Interviewer: How does a small protein hold on to a surface of mostly oily and aromatic side chains, with a few polar groups among them? That is the problem at this site on a coenzyme Q-binding COQ10 START domain protein from Pentapetalae.

The target sequence is MYGDISSGNLYNNTTIKRRFLGCGDGEEGGVLSKVYEERLVLGYSPEQLFDVVAAVDLYHGFVPWCQRSEIQKQYPDGSFDAELEIGFKFLVESYISHVELNRPKFLKTTASESNLFDHLINIWEFNPGPVPGSCDLYFFVDFKFQSPLYRQVASVFFKEVVSRLVGSFSERCRLIYGPGVPVIEKSYGEKA

The starting minibinder, 64 residues long, is MSEEEYQEYKKEAEEEWKNASPEQRKKLEELIKRVKKILKEAGYSEEEIKRIVVKLKLFFFSLQ

Co-folded model of the target and the binder:
């Protein structure tokens, strides 16, 4: 029934499964928010990936344009608030991200009403992959910029930004844990 | 952005272009074409578009 895939190891290439979420782009005619959803397999365990993604205070060392990342407040249930500063030459903006997590299963971040974002919702879900030591990662983002100019331009660069972002986490894993278990990874880390 | 700043950023973007791979150049050209279409349809002037485009080129190269 399912095709096996192009690879001979049974572990598929990372396939971007764009389910409909169709995103309001087409149907809403110039919709100002973007929704992206993807599943991929990475050669690091759910725990390994989770720990890299959850170390928000380290983002300034590897996440594109992140100039500062500091945990501001921690809550009894394990959630926390982090301040992130995103900057590039002629633009520097900061926002507070609220991070909810349940190690090693998921991490959800939200931000609202900042100079940069009207809203940002990001979800990472980590499930065991098809090979021991690998992860089936679900990635979701829904965001809307405050700036009308950024809204107009975001759709053009959106896939590049997401690709670079996910690739930075994969590269971070490679630096910390070494080469992952063998899987075929075509979508993100290869382009860096 | 002033004309002087624009010229500095343009020069910087040209340097990054010289160092870019053929694949990166093609990808950037496609992205810029789409951005120009969007901005023109939104009513931005040619002067505004060229200044926005140089910023986007620098942004693109920072992703590499």
């Amino acid at each position: 029934m399912y095709g096996d895939i192009s690879s001979g190891n049974l572990y598929n290439n990372t396939t971007i499964k764009r389910r409909f979420l169709g995103c309001g782009d087409g149907e809403e005619g110039g919709v100002l928010s973007k929704v992206y959803e993807e599943r991929l397999v990475l050669g690091y365990s759910p725990e390994q990936l989770f720990d890299v993604v959850a170390a928000v205070d380290l983002y300034h060392g590897f996440v594109p344009w992140c100039q500062r990342s500091e945990i501001q407040k921690q809550y009894p249930d394990g959630s926390f608030d982090a301040e992130l500063e995103i900057g590039f030459k002629f633009l520097v903006e900061s926002y507070i991200s609220h991070v909810e997590l349940n190690r090693p299963k998921f991490l959800k971040t939200t931000a609202s009403e900042s100079n940069l974002f009207d809203h940002l919702i990001n979800i990472w879900e980590f499930n065991p992959g098809p090979v021991p030591g690998s992860c089936d990662l679900y990635f979701f983002v829904d965001f809307k910029f405050q700036s009308p100019l950024y809204r107009q331009v975001a759709s053009v660069f959106f896939k590049e930004v997401v690709s670079r972002l996910v690739g930075s986490f994969s590269e971070r894993c490679r630096l910390i844990y070494g080469p992952g278990v063998p899987v075929i990874e075509k979508s993100y880390g290869e382009k860096a | 952005m002033s004309e002087e700043e624009y010229q500095e950023y343009k020069k910087e973007a040209e340097e990054e272009w010289k160092n870019a791979s053929p694949e990166q150049r093609k990808k950037l050209e496609e992205l810029i074409k789409r951005v120009k279409k969007i901005l023109k349809e939104a009513g931005y002037s040619e002067e505004e578009i060229k200044r926005i485009v140089v910023k986007l080129k620098l942004f693109f190269f920072s992703l590499q």

Designer: All structures and binding effects here are predicted from modelled interfaces, not measured. The starting binder has no reliable placement on the target, so its contacts are unknown.

Interviewer: Would R34N in the binder's second helix, with L63M in its third, likely compromise its hold?

Designer: Unlikely; the predicted hold stays about the same. The placement is still uncertain, and neither change is kept.

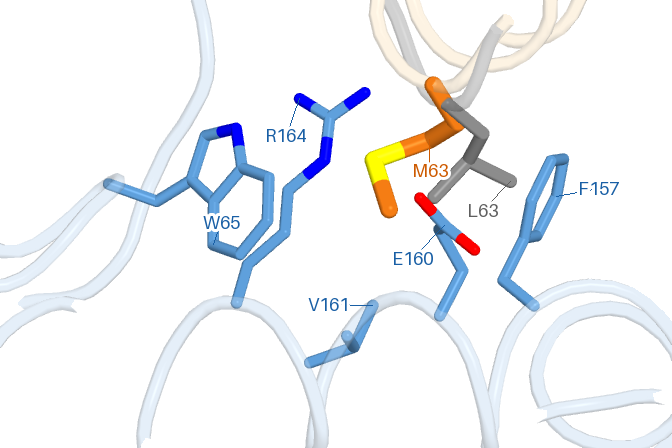
L63M near target W65, F157 and R164, with the old binder laid onto the new pose; old side chains are gray, new ones orange and target residues blue. The close-ups each come from a single predicted structure, whose polar contacts are dashed; the text follows the consensus of the predictions, so the two can differ.

Interviewer: Tell me whether K55L and S62F, both in the third helix, leave binding better or worse.

Designer: Neither; predicted binding looks about equal. These two greasier side chains do not settle the binder, so the start remains the working design.

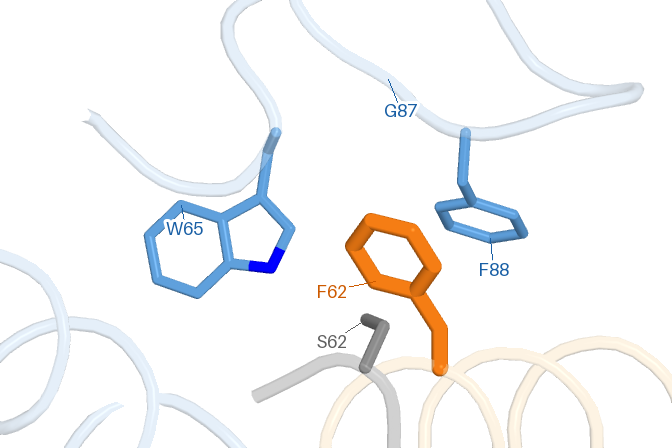
S62F with target W65, G87 and F88.

Interviewer: Would R34W and F59W, in the second and third helices, make it bind any differently?

Designer: Yes, more weakly in the prediction. Without a trustworthy pose, I cannot blame either tryptophan.

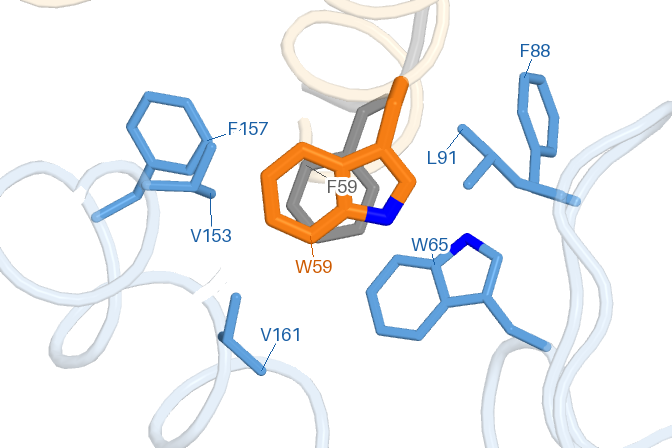
F59W with target W65, F88, F157 and V161.

Interviewer: Assess whether Y44H, in a binder loop, with L63A is likely to gain or lose affinity.

Designer: Likely to lose it. Both changes remove nonpolar surface, which may matter, but there are no dependable contacts to confirm that.

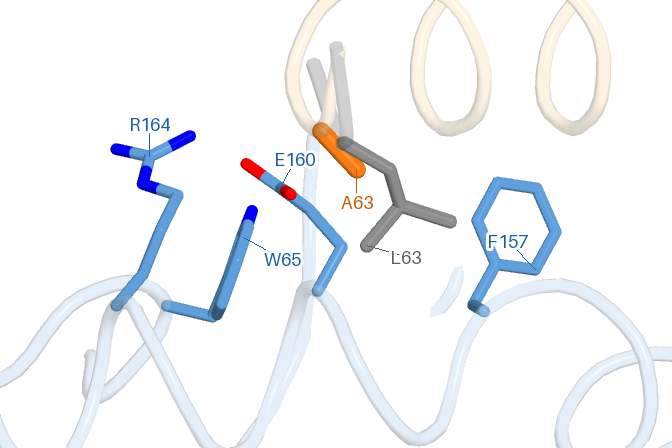
L63A near target W65, F157 and R164, with the old binder laid onto the new pose.

Interviewer: Would K55F and F60Y, both in the third helix, likely compromise the hold?

Designer: Unlikely; it is predicted to tighten greatly, and a well-defined pose appears. Binder F55 nestles against target F88, F90 and L91, while Y60 rests on target F157. A ring probably suits that oily cluster better than a charged lysine, though the two changes arrive together. This becomes the working design.

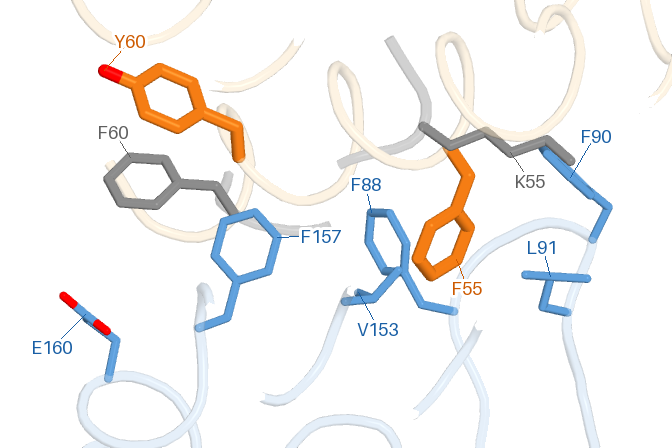
K55F and F60Y with target F88, F90, L91 and F157.

Interviewer: Binder E16, in the first helix, has no lasting target contact, while F55 sits in that cluster. Do E16A and F55K leave binding better or worse?

Designer: Much worse, by prediction, and the pose becomes uncertain again. Y60 is still present, so it cannot secure this mutant. Losing the ring at 55 is the likelier cause.

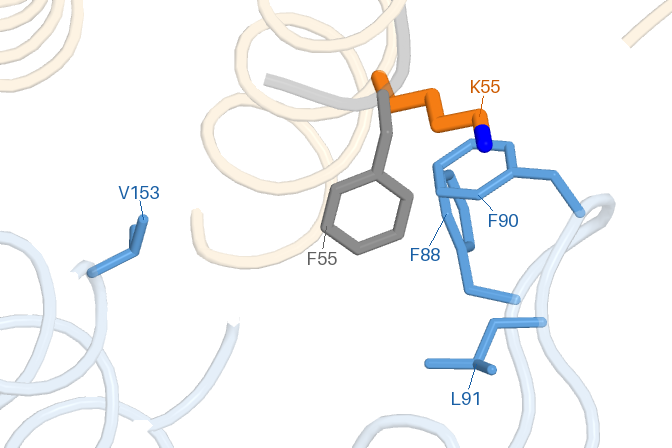
F55K with target F88, F90 and L91.

Interviewer: Next come V54M, F55Q and L58M. Binder V54 has no consistent contact, F55 meets the cluster, and L58 lies against target F88 and K89. Would binding differ?

Designer: Yes, it is expected to be far weaker, with no reliable placement. Polar glutamine is plausibly a poor substitute for the ring, but either methionine could contribute.

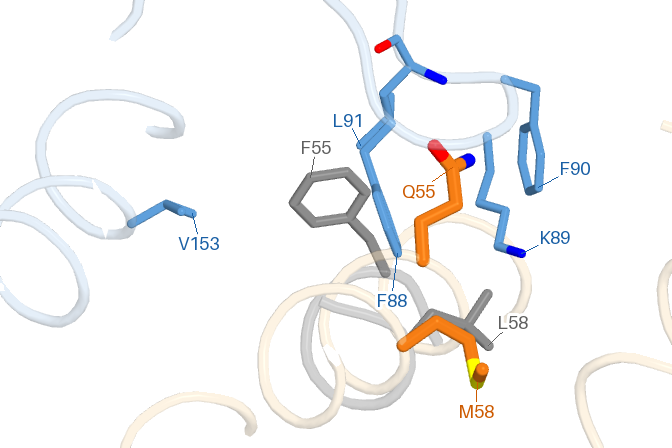
F55Q and L58M with target F88, K89, F90 and L91.

Interviewer: Binder R25, in the second helix, makes no steady contact, and R51, in the third, only grazes target F90. Is a mutant with R25Q and R51G likely to gain or lose affinity?

Designer: Likely to gain it. Q25 still has no regular partner and G51 only brushes F90, so the contacts do not explain the improvement. Both changes enter the working design.

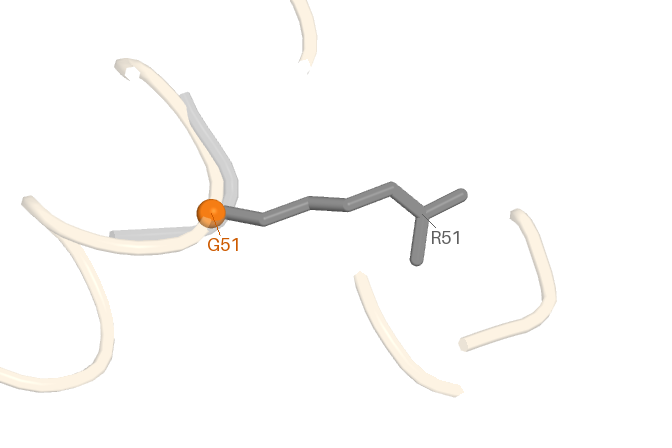
R51G, with no target residue close enough to be drawn.

Interviewer: Binder F59 lies among target W65, F88, F157 and V161, and Y60 leans on F157. Would F59Y with Y60M likely compromise the hold?

Designer: Yes, severely in the model, which can no longer place the binder with confidence. A hydroxyl at 59 may be costly to bury among nonpolar groups, and methionine removes a ring at 60. Either could be responsible.

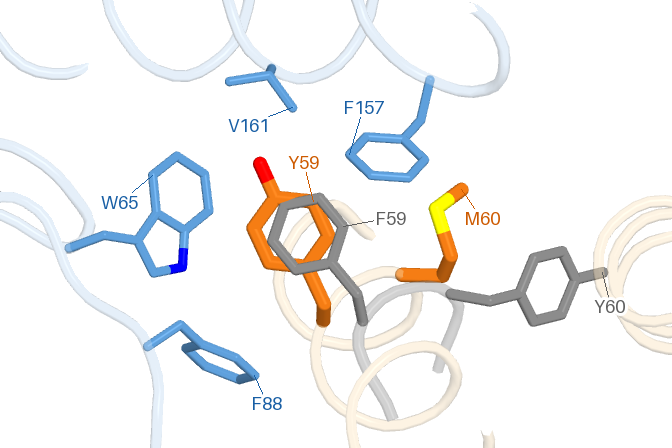
F59Y and Y60M with target W65, F88, F157 and V161.

Interviewer: Binder L56, in the third helix, touches target V153 and F157. Tell me whether L56Y leaves binding better or worse.

Designer: Worse, as predicted. Yet the tyrosine contacts target Q152, V153, V156 and F157, and hydrogen-bonds to the backbone of Q152 and V153. Added contacts do not guarantee a better fit; perhaps the larger ring is awkward to accommodate in these surroundings. L56 stays for this working design.

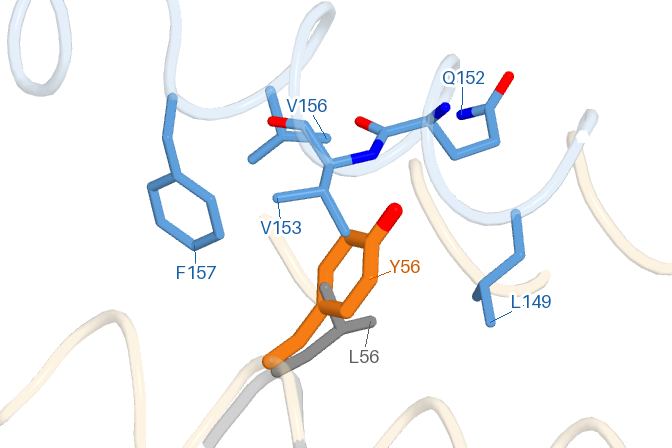
L56Y with target Q152, V153, V156 and F157.

Interviewer: Binder F55 now touches target F88, F90, L91 and V153, with Y60 on F157. Would F55K and Y60W alter binding?

Designer: Yes, the computed binding is far weaker. W60 keeps F157 and hydrogen-bonds to target E160, while binder S62 and L63 gain contacts with target W65 and V161, respectively. But K55 retains only F90, and binder M1, Y9 and L31 lose their contacts with target F90, K89 and F157. The gains apparently cannot make up for those losses.

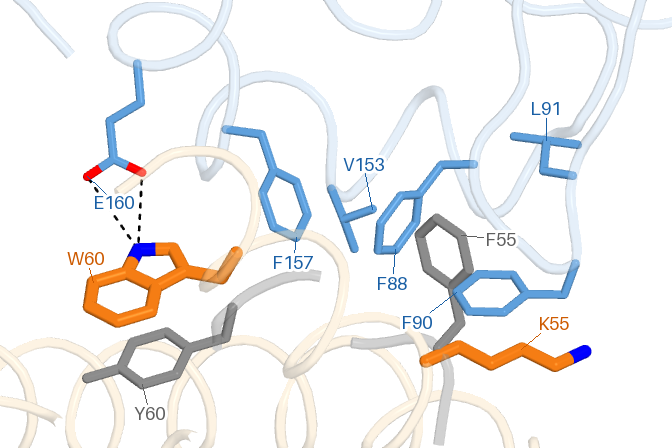
F55K and Y60W with target F88, F90, L91, F157 and E160.

Interviewer: Binder V35, in the second helix, skims target V156. In the third, I52 touches target L149, and L56 meets V153 and F157. Assess V35L, I52A and L56Y together: a likely gain or loss of affinity?

Designer: A likely gain. L35 reaches target L149 and Q152, A52 keeps L149, and Y56 lies against Q152, V153 and F157 without those backbone hydrogen bonds. Binder L39 and Y44 also pick up target P148, and F59 adds V153.

Since L56Y alone is unfavorable, its context evidently matters. The smaller residue at 52 may make room while the longer one at 35 extends the packing, but neither is tested separately. All three join the working design.

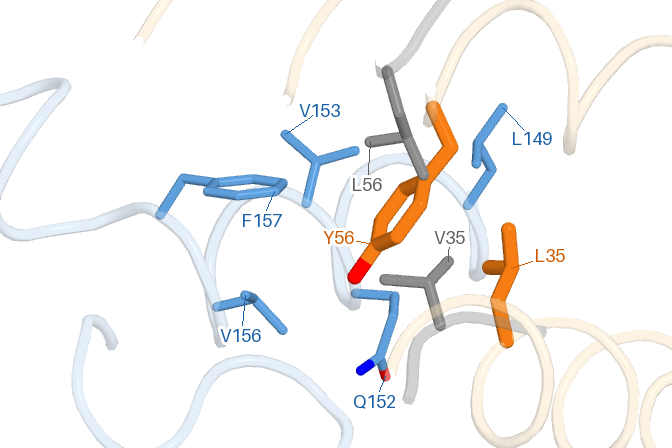
L56Y and V35L with target L149, Q152, V153 and F157.

Interviewer: Here binder F55 contacts target F88, F90, L91 and Y150. Would F55I likely compromise the hold?

Designer: Yes, it would probably loosen. Isoleucine keeps the first three and adds target K89, but loses Y150. This change isolates position 55 and suggests that oiliness is not enough: the ring's reach and flat shape seem to count.

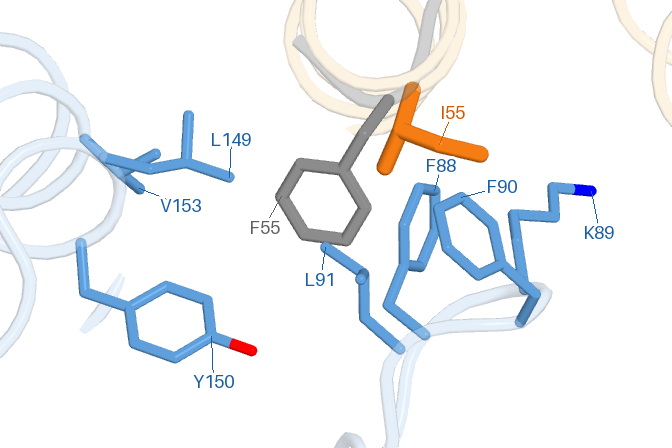
F55I with target F88, K89, F90, L91 and Y150.

Interviewer: F55 has those same partners, while binder S62 touches target F88 and hydrogen-bonds through its backbone to target R164. Do F55L and S62F leave binding better or worse?

Designer: Far worse in the prediction, with no dependable pose. The same pair also fails to settle the starting binder. Leucine may fill the cluster poorly, or phenylalanine may crowd the space at 62.

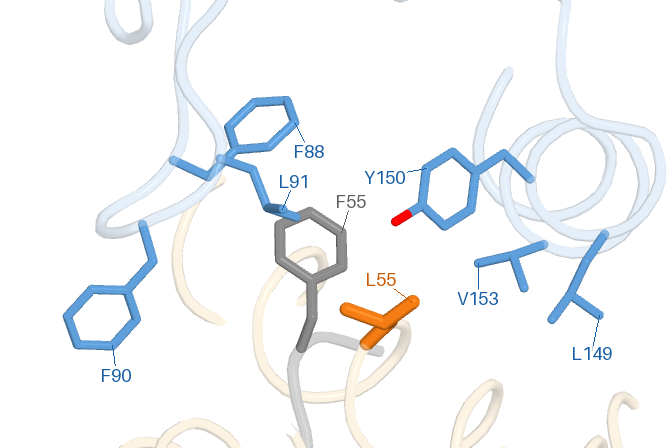
F55L with target F88, F90, L91 and Y150.

Interviewer: Binder L31, in the second helix, rests on target V156, and F59 meets W65, F88, V153, F157 and V161. Would L31H with F59V make any difference?

Designer: Yes, modelled binding is much weaker. H31 has no persistent contact, V59 reaches only F88 and F157, and binder S62 loses its bond to R164. Valine probably leaves the pocket underfilled, although the more polar histidine may share the blame.

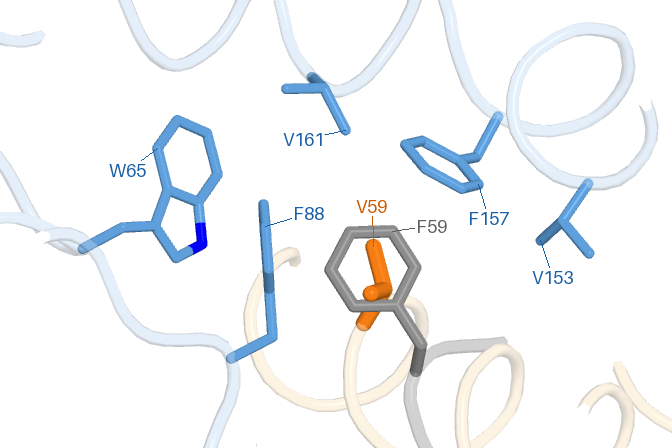
F59V with target W65, F88, V153, F157 and V161.

Interviewer: Binder R34, in the second helix, makes only glancing contact with target Q152. Is R34D likely to gain or lose affinity?

Designer: Likely to gain it, so the change is kept. Aspartate also just brushes Q152, and the contacts offer no explanation for why reversing the charge helps.

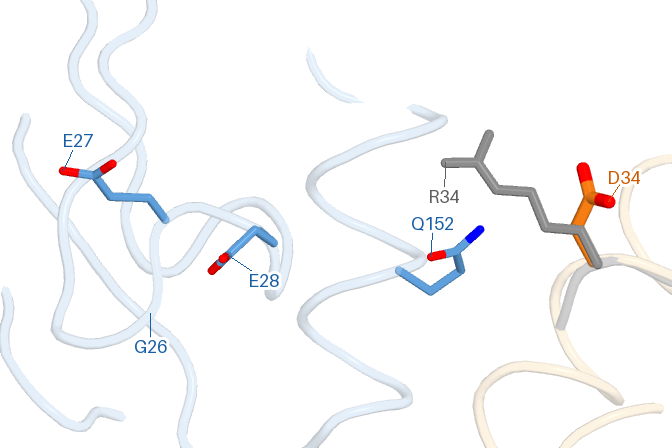
R34D with target G26, E27, E28 and Q152.

Interviewer: Which design comes out best overall?

Designer: That mutant, which carries R25Q, R34D, V35L, R51G, I52A, K55F, L56Y and F60Y. It has a confidently modelled interface and is predicted to bind far better than the start.

Its sequence is MSEEEYQEYKKEAEEEWKNASPEQQKKLEELIKDLKKILKEAGYSEEEIKGAVVFYKLFYFSLQ

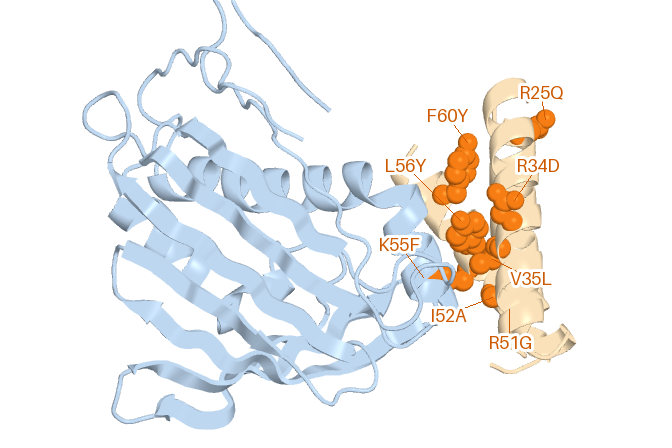
The whole final complex, with the target pale blue, the binder pale orange and side chains that differ from the start as orange spheres.

Interviewer: What does this target want from a binder?

Designer: The predictions favor an aromatic face on the binder's third helix. F55 covers target F88, F90, L91, L149 and Y150, while F59 fits among W65, F88, V153, F157 and V161. Binder Y56, Y60 and L63 gather around target F157, with Y56 favored only alongside L35 and A52.

Nonpolar binder residues L31, L35, I38, L39 and A42, together with Y44, cover the target helix between P148 and F157. At the edges, binder E12 forms a salt bridge with target K89, and the backbone of S62 bonds to target R164, though neither interaction is tested alone.

The predictions argue against replacing the ring at 55 with a charged, polar or aliphatic side chain. Less directly, they discourage shrinking F59 or giving it a hydroxyl, and adding bulk at 56 without adjusting nearby positions.